Researcher: The target is UPF0235 protein CL469_00980 from an Acidimicrobiaceae bacterium, possibly just one domain of it, and the binder is a nanobody.

Target sequence: MENSCIIEARVIPRAQEQKILLQGEIIKIRITEAPVGGRGNESVCRILAKSLKIPKYLISIRSGHKSKKKRVLIEGLSEHEVKKRLSKLAD

Starting nanobody: EVQLVESGGGLVQTGGSLRLSCTASGSLSRFDAMGWYRQVPGTQYELVAGILSSGKALYEDSVKGRFTISRDNAKNTLYLQMNSLKPEDTGMYYCAGWDFSTSSASWGQGTQVTVSS

Predicted complex (target, then binder):
Amino acid sequence: MENSCIIEARVIPRAQEQKILLQGEIIKIRITEAPVGGRGNESVCRILAKSLKIPKYLISIRSGHKSKKKRVLIEGLSEHEVKKRLSKLAD
Amino acid sequence: EVQLVESGGGLVQTGGSLRLSCTASGSLSRFDAMGWYRQVPGTQYELVAGILSSGKALYEDSVKGRFTISRDNAKNTLYLQMNSLKPEDTGMYYCAGWDFSTSSASWGQGTQVTVSS
Repeated sequence: MENSCIIEARVIPRAQEQKILLQGEIIKIRITEAPVGGRGNESVCRILAKSLKIPKYLISIRSGHKSKKKRVLIEGLSEHEVKKRLSKLAD
Repeated sequence: EVQLVESGGGLVQTGGSLRLSCTASGSLSRFDAMGWYRQVPGTQYELVAGILSSGKALYEDSVKGRFTISRDNAKNTLYLQMNSLKPEDTGMYYCAGWDFSTSSASWGQGTQVTVSS
């Protein structure tokens, strides 16, 4: 039996640096690319994998490929654990 | 740290089969996720197949139906059965395991697979 979750990520495009912010219950992901297209979506997955310290193949975009609001599947972690790990990145 | 060692690579003709093994010096059950990756020199590592501790397997599209990932916890071994091999499957194959509780990953040193036309 596996724990998996779908999170909603709010993409902040054209930022000067790549960064994840957990602001309340909202997961915000700053990327340097435009908010749509393959490069932006790849960056979202790569940044999440790095921040959660899990392999990238467990992360995929389920909807919102052309939107700043993306629903992202994370396999192997519950939503609680995802947010717990992301909260440790906040100063 | 758990050491991972790959074996079973070699030279095989198009259409042939190979079975790769990845043996751990400790318990495989510590890994929440494991995977086989491959690299052609000068390229990035690419996932071939992954497996979660639940047994759920995930495959790269180009190998679906041809490759099977499995693990045998009693033998501390991860397997990759590769059937219907193609020249584009040529590369160095690496075993990797992730322990989510320690946020750590282990990688093997690789085994060469060469598929001739």

What does the site look like?

Modeller: It combines the target's loop residues E2, K53, I54, P55, G76 and L77, its strand residue E75, and its helical residues Y57, L58, E81, R85 and K88. Both chains are numbered sequentially, with no antibody scheme. All structures and effects on binding here are computed, not measured. Each variant is compared with the baseline, the best design so far.

Researcher: What happens with G50I, L58W and F100K together in the binder?

Modeller: The variant ranks far worse and has no reliable pose. In the baseline, CDR2's G50 grazes target Y57 and binder L58 rests against it, while CDR3's F100 covers a largely nonpolar patch. Crowding Y57 or putting a charge on that patch could each hurt.

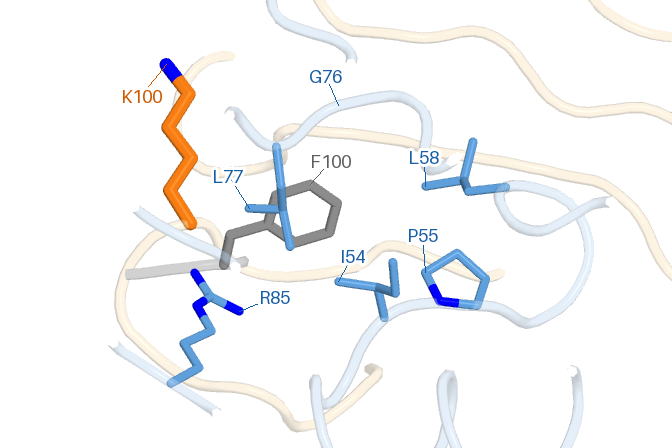
F100K overlaid on the baseline pose near target I54, P55, L58, G76, L77 and R85, with the old side chain gray, the new one orange and target residues blue. Throughout, dashed lines are the polar contacts of just the one model drawn; the description keeps to bonds found in a majority of the models.

Researcher: And F100I alone?

Modeller: It ranks worse. F100 lies against target I54, P55, L58, G76 and L77, and its backbone hydrogen-bonds to R85. Isoleucine keeps most of this but loses P55 and L58. It is still hydrophobic, but apparently cannot span the patch as the ring does.

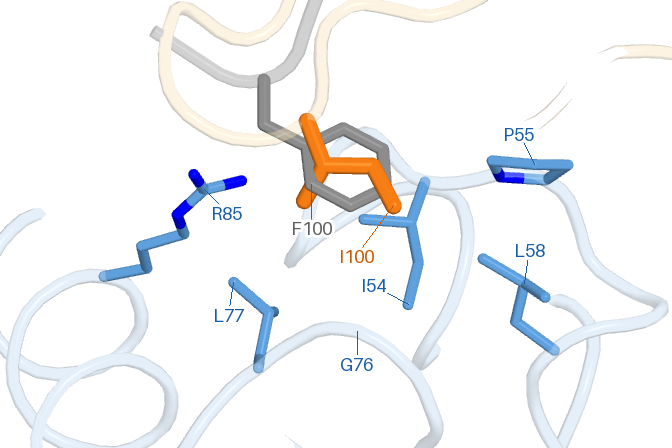
F100I beside target I54, P55, L58, G76, L77 and R85.

Researcher: How about A33V, G35I and F100I?

Modeller: That combination ranks worse, and its placement is uncertain. Both A33 and G35 in CDR1 brush target Y57, so larger side chains may crowd it. Their effect cannot be separated here from that of F100I, which already costs something alone.

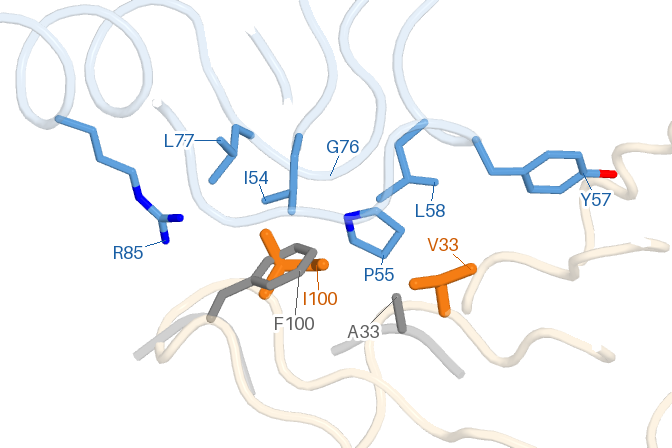
F100I and A33V near target I54, P55, Y57, L58 and R85.

Researcher: What does L52G do?

Modeller: It ranks far worse. This CDR2 leucine sits against target L58, and with glycine no convincing complex emerges. Removing the side chain probably gives up hydrophobic contact and may also loosen the loop.

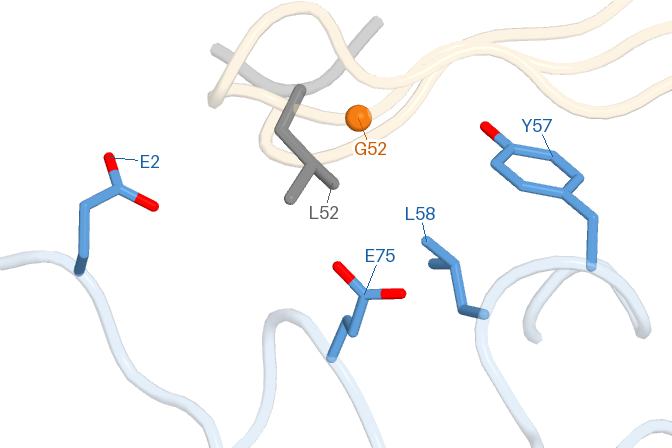
L52G with target E2, Y57, L58 and E75.

Researcher: Take A33V by itself.

Modeller: Far worse is how it ranks, with no dependable pose. Alanine makes only glancing contact with target P55, Y57 and L58, but that need not mean there is spare room. Valine's branch may hold the surfaces apart.

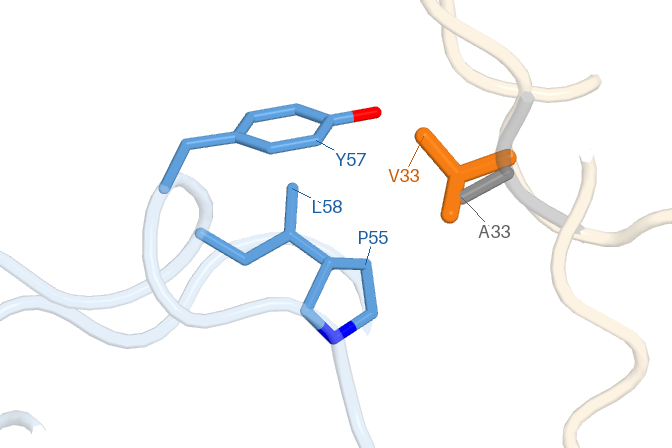
A33V next to target P55, Y57 and L58.

Researcher: What about G50N, K56F and F100H?

Modeller: Together they rank far worse, and the binding mode is unresolved. They add bulk near target Y57, remove CDR2's salt bridge from K56 to target E75, and put a more polar ring on the nonpolar patch. Any of these could contribute.

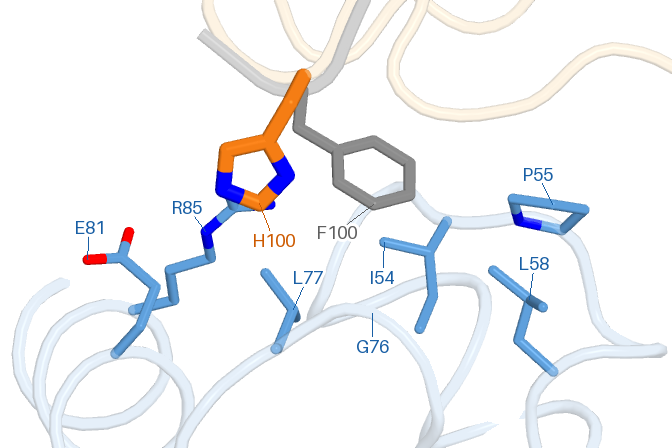
F100H overlaid on the baseline pose near target I54, P55, L58, L77 and R85.

Researcher: How does S54G fare?

Modeller: It ranks about the same, so serine stays. This CDR2 residue hydrogen-bonds to target E2, and glycine does so through its backbone, which suggests the hydroxyl is dispensable.

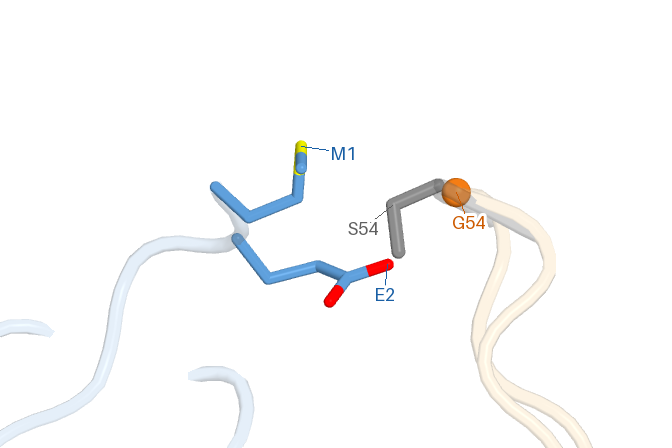
S54G beside target M1 and E2.

Researcher: And A33D?

Modeller: The variant ranks far worse and cannot be placed with confidence. Aspartate brings a charge to the spot where alanine skims target P55, Y57 and L58, with no positive partner among them. Like valine, it is also larger, so size may be the shared problem.

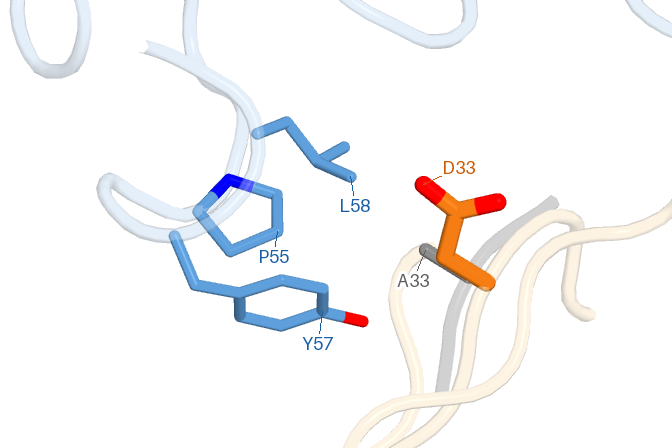
A33D overlaid on the baseline pose near target P55, Y57 and L58.

Researcher: What comes of K56T?

Modeller: It ranks worse, and the pose becomes doubtful. Threonine is short and neutral, so it cannot reproduce lysine's salt bridge to target E75. That pairing likely helps position CDR2.

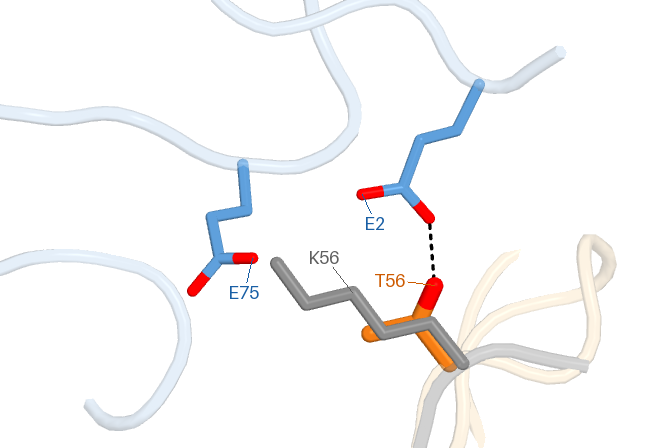
K56T with target E2 and E75.

Researcher: What is the effect of W98E?

Modeller: This one ranks far worse, without a trustworthy pose. The CDR3 tryptophan lies against target P55, and aromatic faces pair well with proline rings. Glutamate offers a charge in place of that broad surface, probably a poor exchange.

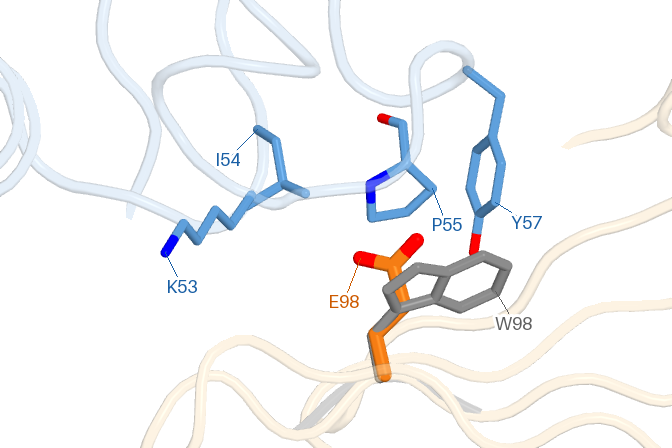
W98E overlaid on the baseline pose near target K53, I54, P55 and Y57.

Researcher: And G50A?

Modeller: It ranks far worse, with no settled arrangement on the target. Glycine only just reaches target Y57, yet one added methyl is enough to cause this. I infer that the tyrosine needs the space, though glycine's backbone freedom could also matter.

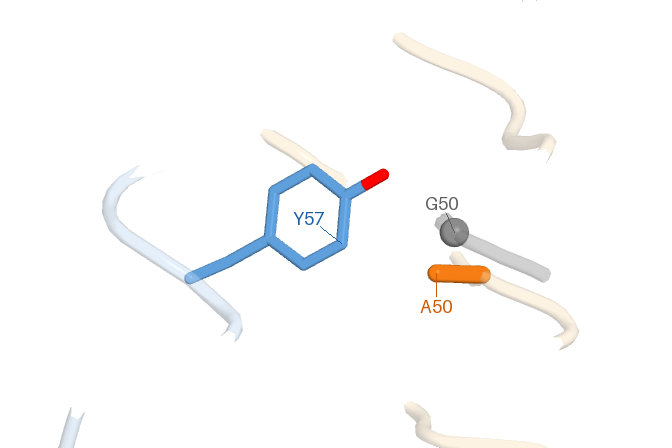
G50A beside target Y57.

Researcher: How does S103E compare?

Modeller: It ranks better and becomes the baseline. Serine at this CDR3 position only touches target K53. Glutamate lies along both K53 and R85 and forms salt bridges with them, apparently outweighing repulsion from nearby target E81. Binder A33 also settles onto target P55, and W98 gains contact with I54.

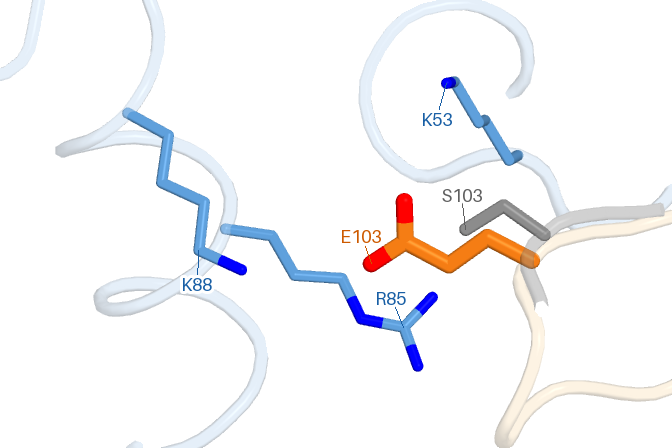
S103E among target K53, R85 and K88.

Researcher: On that baseline, what about G50S, L58W and W98Y?

Modeller: The set ranks far worse and yields no credible pose. It enlarges the binder residues at 50 and 58, both beside target Y57, and shrinks the ring against I54 and P55. The earlier G50A result makes G50S a suspect, but no change here is isolated.

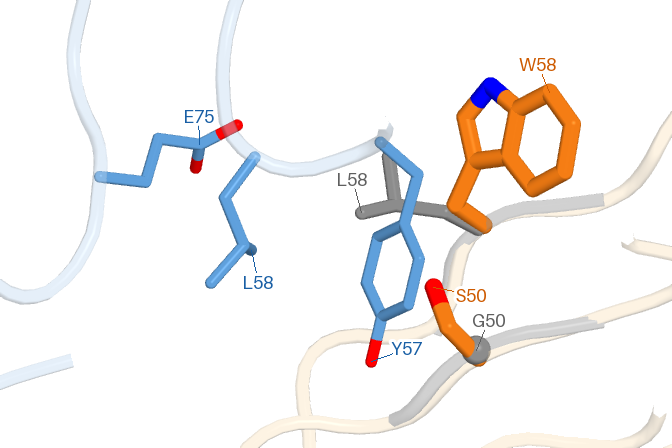
L58W and G50S overlaid on the baseline pose near target Y57, L58 and E75.

Researcher: And E103D?

Modeller: Aspartate ranks worse, so glutamate stays. It still touches target K53 and forms a salt bridge with R85, but loses the K53 salt bridge and the packing along R85. The A33 contact with P55 and the W98 contact with I54 also go, while binder S54 gains a backbone hydrogen bond to E2. With the charge unchanged, reach seems to matter.

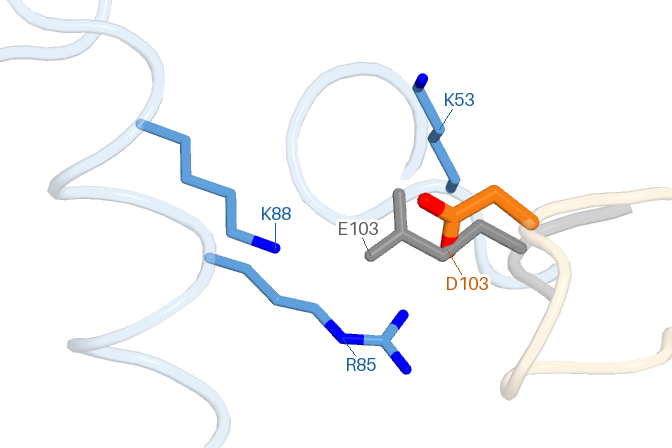
E103D among target K53, R85 and K88.

Researcher: What do L58H, E103A and A105S do together?

Modeller: They rank better, and all three enter the baseline. Binder H58 keeps leucine's contact with target Y57 and adds a hydrogen bond to E75. A103 touches K53 but gives up the salt bridges, and CDR3 position 105 has no lasting target contact before or after. The new hydrogen bond is a plausible source of the gain, though L58H never appears alone.

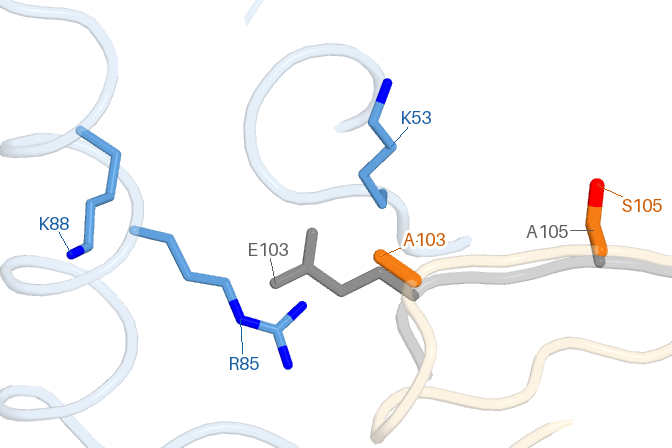
E103A and A105S with target K53, R85 and K88.

Researcher: Then what about A103E?

Modeller: It ranks better and is carried forward. Where alanine meets only target K53, glutamate also lies along R85 and restores that salt bridge, though not the one to K53, and it again sits near E81. So the previous gain evidently comes from L58H, A105S or both, despite the loss of glutamate.

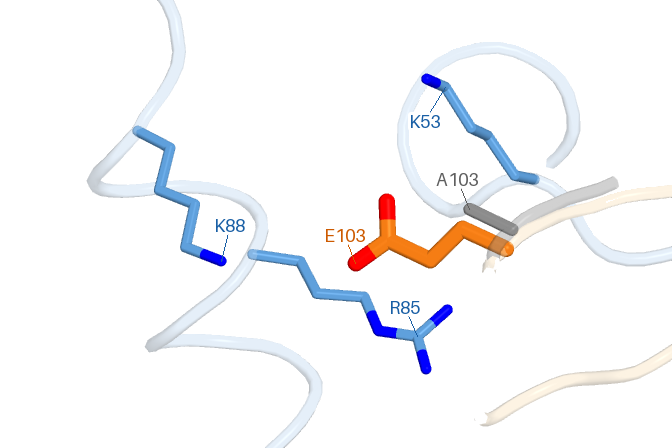
A103E among target K53, R85 and K88.

Researcher: And G50L, L52P and W98D?

Modeller: That variant ranks far worse, and its docking is uncertain. It adds bulk by target Y57, replaces a leucine that now contacts target E2 and L58 with a backbone-constraining proline, and puts a charge where tryptophan covers I54 and P55. Each position has proved sensitive alone, so the blame cannot be assigned.

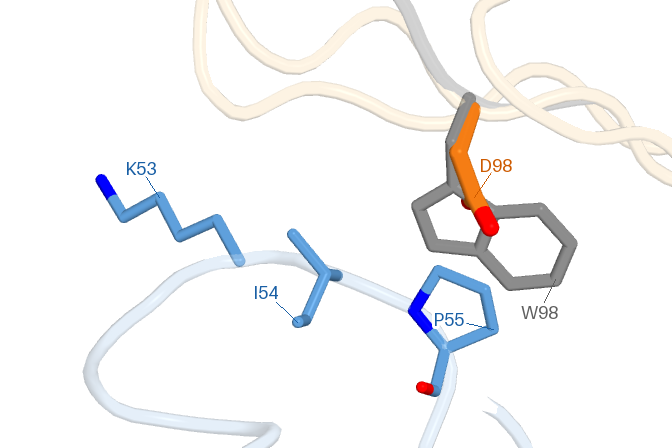
W98D overlaid on the baseline pose near target K53, I54 and P55.

Researcher: Which design comes out best overall?

Modeller: The one carrying L58H, S103E and A105S. It ranks far better than the start, and its predicted interface is confident.

Final nanobody: EVQLVESGGGLVQTGGSLRLSCTASGSLSRFDAMGWYRQVPGTQYELVAGILSSGKAHYEDSVKGRFTISRDNAKNTLYLQMNSLKPEDTGMYYCAGWDFSTESSSWGQGTQVTVSS

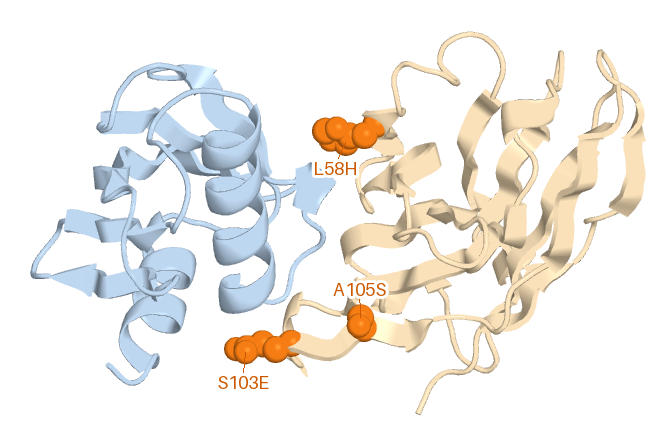
The final complex, with the target pale blue, the binder pale orange and side chains that differ from the start as orange spheres.

Researcher: What does this target want from a binder?

Modeller: The predictions favor a hydrophobic center with matching polar groups around it. Binder W98 and F100 supply broad aromatic surfaces for the patch around target I54 and P55, and L52 covers target L58. Target Y57 rests against framework L47 and binder H58, and hydrogen-bonds to the backbones of M34 and I51. Nearby, binder positions 33 and 50 do best as alanine and glycine.

Around that center, the predictions favor lysine at binder position 56 for target E75, possibly helped by histidine at 58, and glutamate at 103 with the reach to lie along target K53 and R85. Position 54 accepts serine or glycine. They argue against extra bulk at 33 or 50, stripping the side chain from 52, losing the positive charge at 56, and replacing the central aromatics with smaller or charged residues.